Engineer: The target is an anti-sigma factor antagonist: MATDTAHTRGPTTPAEPGRNVVRVSGEMDLEHAEELRASLRAALTRAPAGSDVVVDLQNSSFCDSSGLNVLLSARLWALERGQNLILAAPSHQMIRILELTEADRLFTYVPGIPG

The starting nanobody, numbered sequentially along its chain, is: QVQLQESGGGLVQAGGSLRLSCAASGRTSSIQAVGWFRKAPGKEREFVAAIFISNGTTYYADSVKGRFAFSRDNAKNTVYLQMNSLKPEDTAVYYCVALALEETGDGGYKRKKYWGQGTQVTVSS

Predicted complex (target, then binder):
Amino acid sequence: MATDTAHTRGPTTPAEPGRNVVRVSGEMDLEHAEELRASLRAALTRAPAGSDVVVDLQNSSFCDSSGLNVLLSARLWALERGQNLILAAPSHQMIRILELTEADRLFTYVPGIPG
Amino acid sequence: QVQLQESGGGLVQAGGSLRLSCAASGRTSSIQAVGWFRKAPGKEREFVAAIFISNGTTYYADSVKGRFAFSRDNAKNTVYLQMNSLKPEDTAVYYCVALALEETGDGGYKRKKYWGQGTQVTVSS
């Protein structure tokens, strides 16, 4: 089940091989934190060691401390596998909390995901 | 351009409470968020809590969630961190930090962090 997240029954998008994208829609709060944690774990497990996983934040609207902690714990998991979490298009509020907490140093950022 | 003055640290028995204060002066209208970090001997500095000034949104590290809470007094430009149910592992120097928006001189802006001097919290068993 977790290994099929990128290859679900929906149309297969021509994505670059070995690249995994986790799309976040809506709120990154307590109610949704466990879904996000599961999605990130599945993507990191499916991706080859040493590869990147992209968290697409362009459609996220709100992040409380639960969402932030999920991202931080997923980063620690990724490090054990030699992987990186890349944050794509984080909101202005997300950038500010990452800067304040000094977590901004822990992630790689991109302005968005092409295509 | 922002100065922070911490107070409220001290010695307390496990299970006790303390209230830390962080009073801001200078260009306080530029402050977007105030937070707390702590440093214990032999450990890296760690994030404890933050509050965003404009909307009041708070963030807490998992280790303190449910025990620590922010409040503020806008007339005094002061935020407070109420620390309840203190444990020996909360022993550390606590530093206040402010994230402020600063003009770059060309009409642009950047964010800068300002730090207090630290206040010692010691929780005895």

Analyst: All structures and binding effects here are computed, with nothing measured in a lab.

Engineer: The first design is K113R, in the binder's CDR3. The lysine hydrogen-bonds to the backbone of target E99 and forms a salt bridge with target E102. What happens?

Analyst: It comes out behind in the prediction, with no reliable binding pose. Arginine keeps the charge, so its larger tip may fit these surroundings poorly.

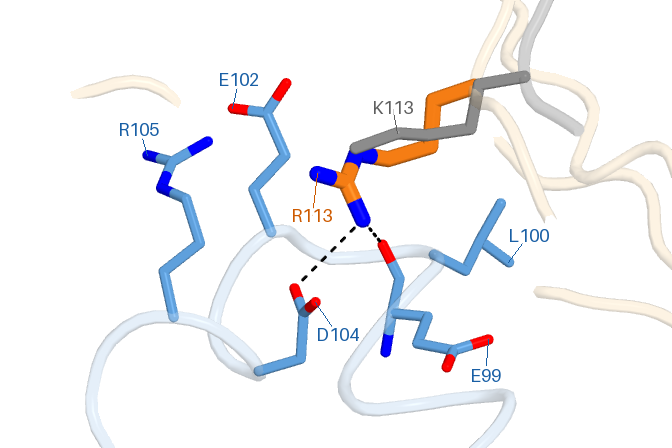
K113R near target E99 and E102, with the old side chain gray, the new one orange and target residues blue. Here and below, any dashes link polar atoms that lie close in one sampled model; the text goes by what most predictions agree on, which may be fewer bonds.

Engineer: What about K113G, at that same lysine?

Analyst: That is a predicted loss, and the model cannot place the binder confidently. Glycine has no side chain to reach target E99 or E102, which probably explains it.

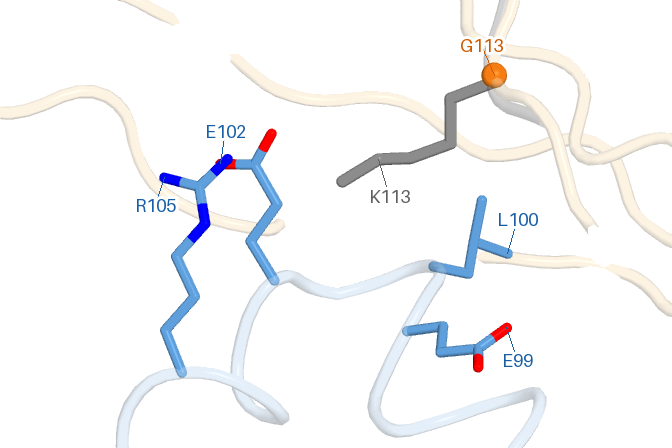
K113G overlaid on the earlier pose, near target E99 and E102.

Engineer: Next come T57S and Y59G in CDR2, with L99Y in CDR3. T57 rests on target F62, and L99 on target R96. Y59 hydrogen-bonds to the target's Q93 and C63 backbone, and lies against C63, D64, S65 and I97.

Analyst: Predicted affinity decreases, and the pose is uncertain. Removing the well-connected tyrosine is the likeliest cause, though three simultaneous substitutions leave that unproven.

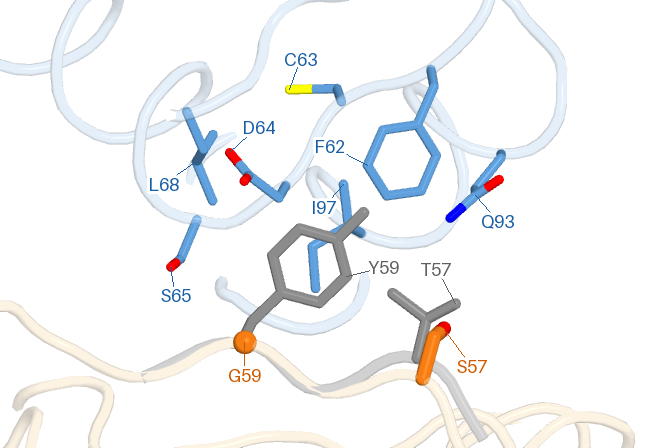
Y59G and T57S overlaid on the earlier pose, near target F62, C63 and Q93.

Engineer: And T57Y alone, replacing the threonine against target F62?

Analyst: The prediction is essentially level, so the starting design remains the running best. Y57 still meets F62, and binder F52 picks up target L100. The site seems to accept a ring without rewarding it.

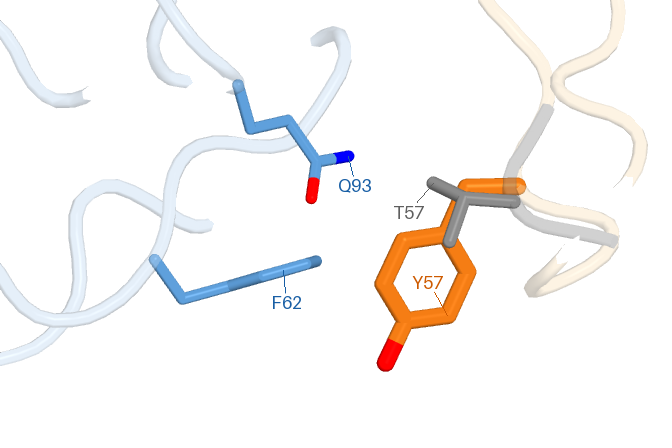
T57Y beside target F62 and Q93.

Engineer: Now F52M, T57I and K113R together. F52, in CDR2, touches target R96 and I97; T57 meets target F62, and K113 holds target E99 and E102.

Analyst: The modelled interface improves, making this the running best. M52 and R113 keep their predecessors' partners, while I57 adds target D64. Binder Q32, A33 and Y59 gain target R96, L100 and L68, respectively. Since K113R alone loses, the CDR2 substitutions may let the binder settle in a way that accommodates arginine, but neither is tested separately.

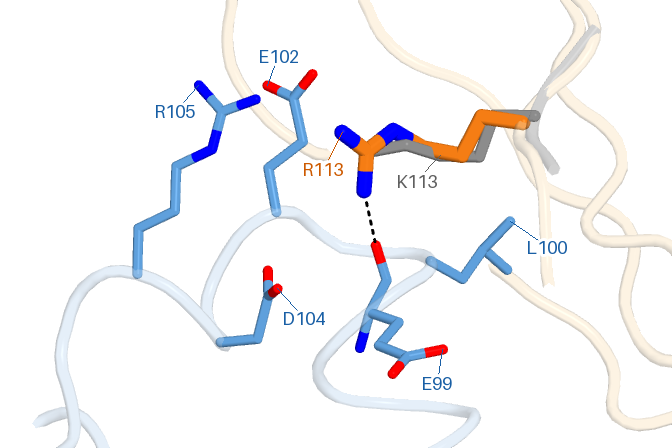
K113R among target E99, E102 and D104.

Engineer: From there, what does Y59W do? The tyrosine bonds to the target's C63 backbone and Q93, with L68 and I97 among its packing partners.

Analyst: It falls behind in the prediction and yields no dependable pose. Tryptophan is bulkier and lacks the hydroxyl, so it probably cannot reproduce tyrosine's combination of packing and hydrogen bonds.

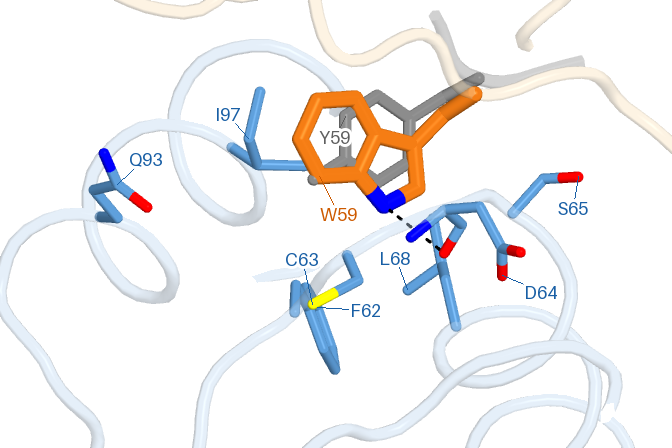
Y59W near target C63, L68, Q93 and I97.

Engineer: How about G35M in CDR1 with T58A in CDR2? G35 only grazes target L100, and T58 grazes target S65.

Analyst: The predicted loss is large, with the pose left unresolved. Methionine may crowd the space that glycine leaves for L100, although T58A could also contribute.

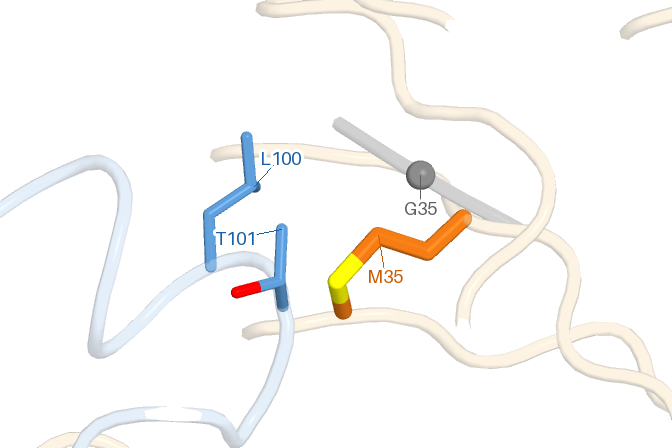
G35M beside target L100 and T101.

Engineer: Next, V97I and R113A, both in CDR3. V97 sits against target L100, while R113 binds the target's E99 backbone and E102.

Analyst: Predicted affinity decreases sharply, and no convincing pose emerges. Alanine can make neither of arginine's polar contacts, a plausible cause, but the share of V97I is unknown.

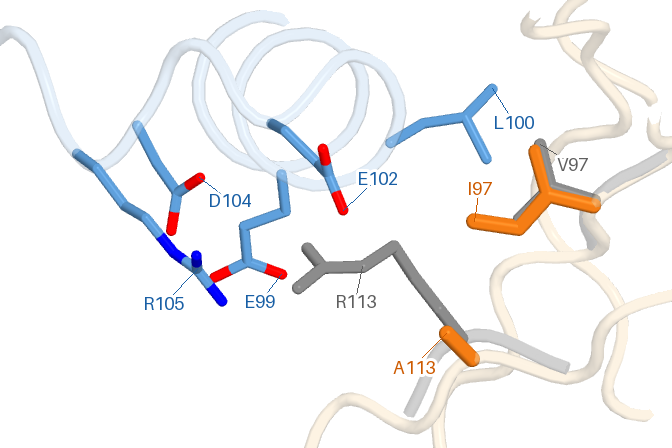
R113A and V97I overlaid on the earlier pose, near target E99, L100 and E102.

Engineer: What of I57L, T58R and L99I? On the target, I57 contacts F62 and D64, T58 brushes S65, and L99 meets R96, E99 and L100.

Analyst: There is no real predicted change, so none is kept. L57 retains only F62, I99 only L100, and R58 stays marginal. Binder D62 gains packing with target N69, while binder Q32, V97 and R111 each lose a contact. These packing details appear fairly forgiving.

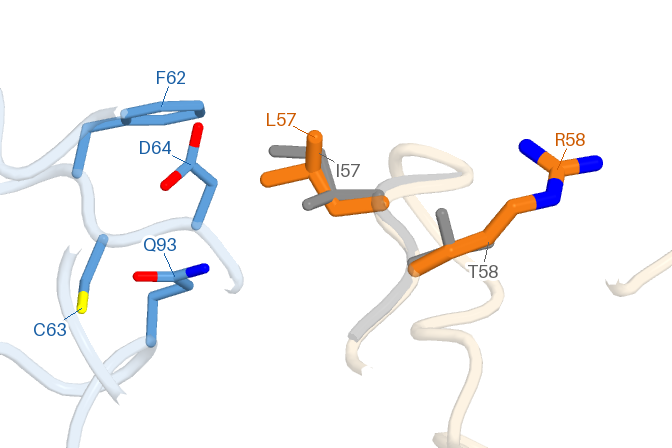
I57L and T58R near target F62, C63 and D64.

Engineer: Now A33F with R113K. A33, in CDR1, lies against target L100, and R113 grips target E99 and E102.

Analyst: The modelled interface deteriorates, and the binder's placement is unreliable. Lysine serves in the starting design, so I suspect phenylalanine crowds L100, though the two effects aren't separated.

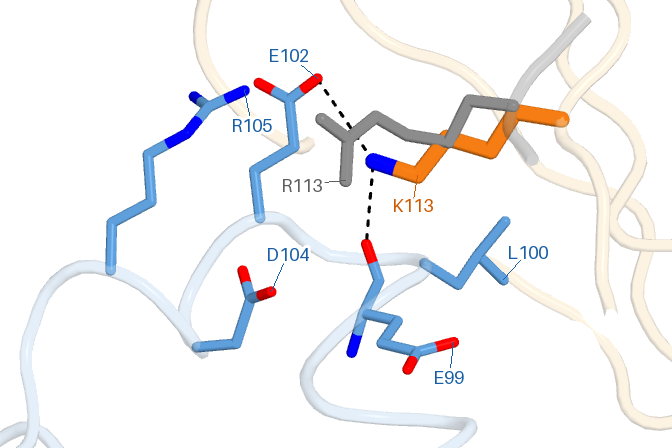
R113K near target E99, E102 and D104.

Engineer: And A33G, removing the methyl group that touches target L100?

Analyst: A predicted gain makes this the running best. G33 hardly reaches L100, and binder F37 and V97 also lose their packing against it. However, R113 adds a salt bridge to target D104, and binder W115 meets target E102. The extra room may allow a small shift toward those acidic residues.

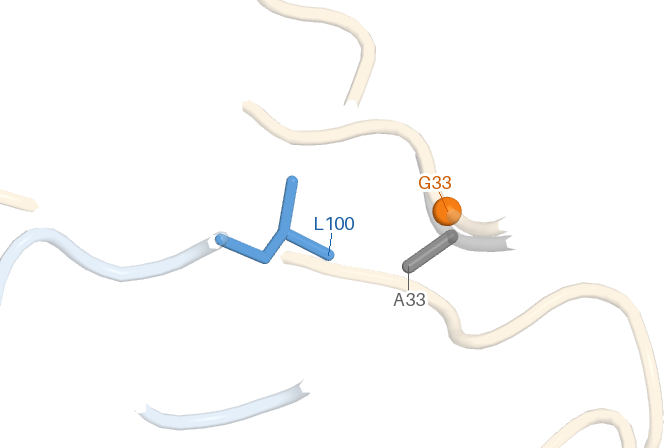
A33G beside target L100.

Engineer: What about R113Y? The arginine now pairs with target E102 and D104, besides bonding to the target's E99 backbone.

Analyst: It comes out far behind in the prediction, without a trustworthy pose. A neutral ring cannot form salt bridges, which likely matters in so acidic a patch.

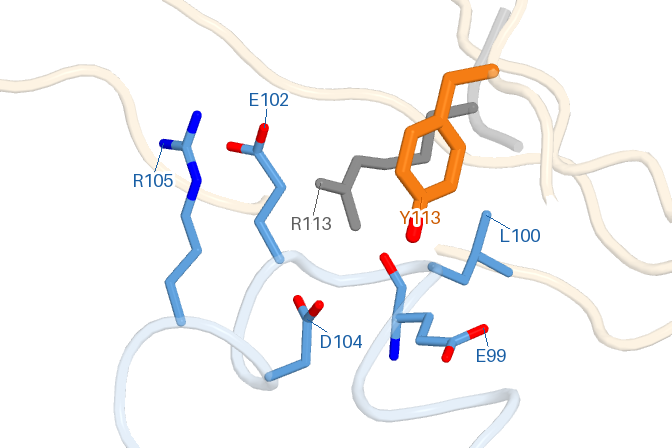
R113Y overlaid on the earlier pose, near target E99, E102 and D104.

Engineer: Then Q32E, in CDR1, where the glutamine leans on target R96?

Analyst: Predicted affinity holds about steady, and the glutamine stays. E32 makes only faint contact with R96, so the opposite charges apparently never form a useful pair.

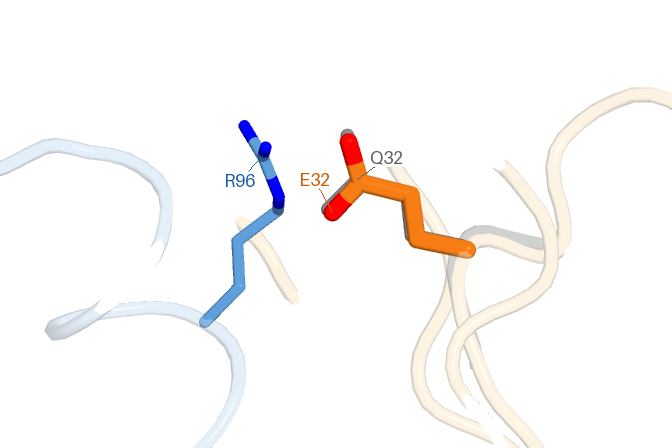
Q32E beside target R96.

Engineer: How does R113N fare, replacing the arginine that holds target E99, E102 and D104?

Analyst: The modelled interface deteriorates badly, leaving no credible pose. Asparagine can donate hydrogen bonds but is short and uncharged, suggesting that polarity alone is insufficient.

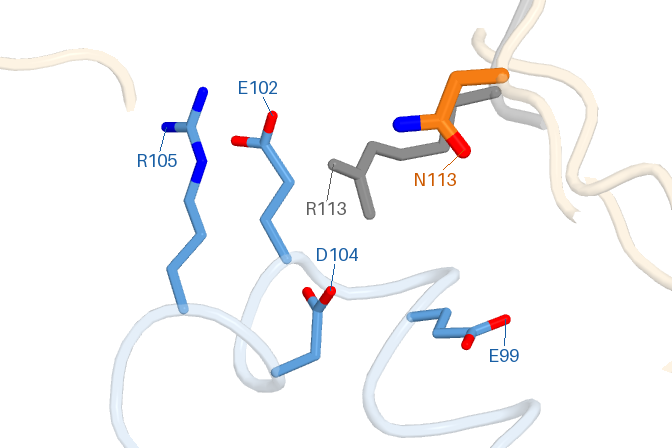
R113N overlaid on the earlier pose, near target E99, E102 and D104.

Engineer: Next is V34M in CDR1. The valine scarcely touches target L100.

Analyst: This comes out ahead in the prediction and becomes the running best. M34 is just as marginal to L100, so the contacts don't explain the gain. Better packing inside the nanobody is one possibility.

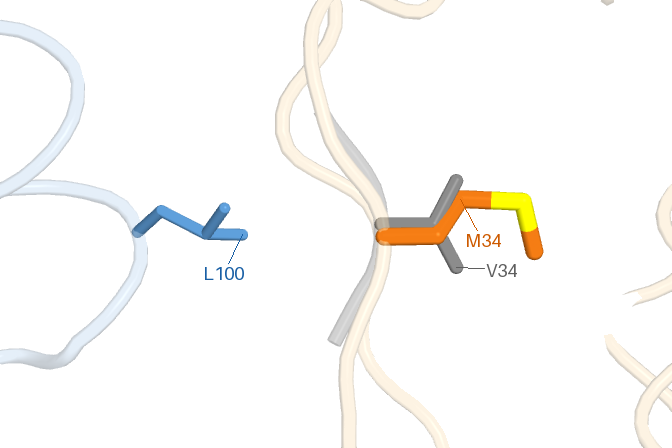
V34M near target L100.

Engineer: What about V97L with E102V, in the binder's CDR3? V97 now only skims target L100, and the binder's own E102 has no lasting target contact.

Analyst: Predicted affinity increases, and both are carried forward. L97 still skims L100, and V102 has no stable partner. Binder L99 loses target R96, and R113 loses its salt bridge to target E102, so contacts offer no explanation. Removing a negative charge might suit this partly acidic surface, but neither substitution is isolated.

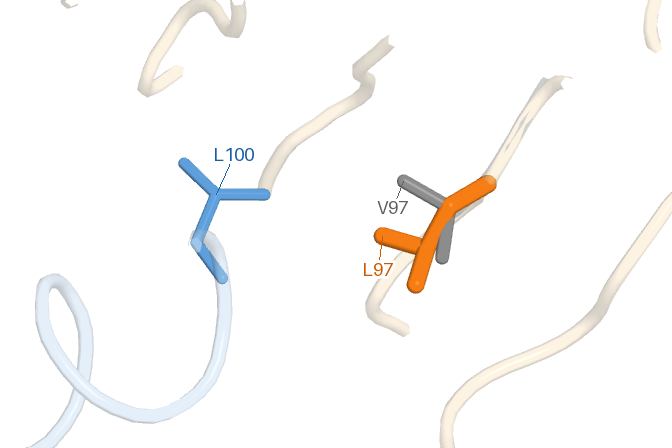
V97L beside target L100.

Engineer: Which design is best overall?

Analyst: That last one, carrying A33G, V34M, F52M, T57I, V97L, E102V and K113R. It is far ahead of the start in the prediction, with a confidently modelled interface: QVQLQESGGGLVQAGGSLRLSCAASGRTSSIQGMGWFRKAPGKEREFVAAIMISNGITYYADSVKGRFAFSRDNAKNTVYLQMNSLKPEDTAVYYCLALALVETGDGGYKRKRYWGQGTQVTVSS

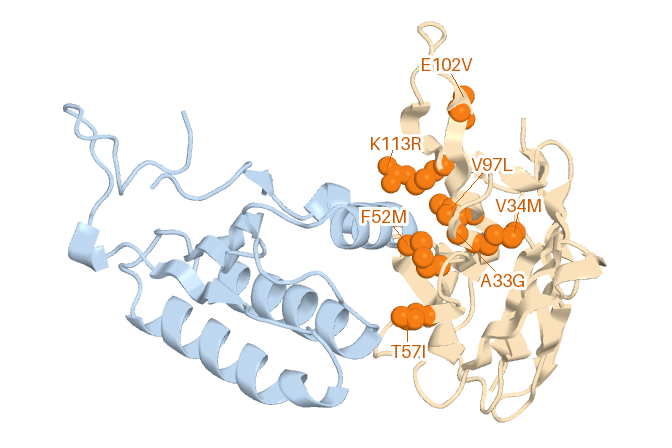
The final complex, with the target pale blue, the binder pale orange and side chains that differ from the start as orange spheres.

Engineer: So what does this target want from a binder?

Analyst: The predictions favor a long, positive side chain at binder position 113, facing the target's E99 backbone, E102 and D104. Arginine fills that role in the improved designs, though it loses as a lone substitution in the start. Positive residues at binder R45 and R111 also pair with target E102 and E99.

They favor tyrosine at 59, bonded to the target's C63 backbone and packed against L68 and I97. Nonpolar side chains cover the target's helical stretch, with binder M52 and L99 on L100, and F37 and F47 on T101. Position 57, against target F62, appears more tolerant.

Glycine is favored at 33, and M34 helps for unclear reasons. Designs with neutral residues at 113 or replacements for Y59 all fare worse in the predictions. Bulk at 33 or 35, near target L100, also looks best avoided, though that evidence comes only from paired substitutions.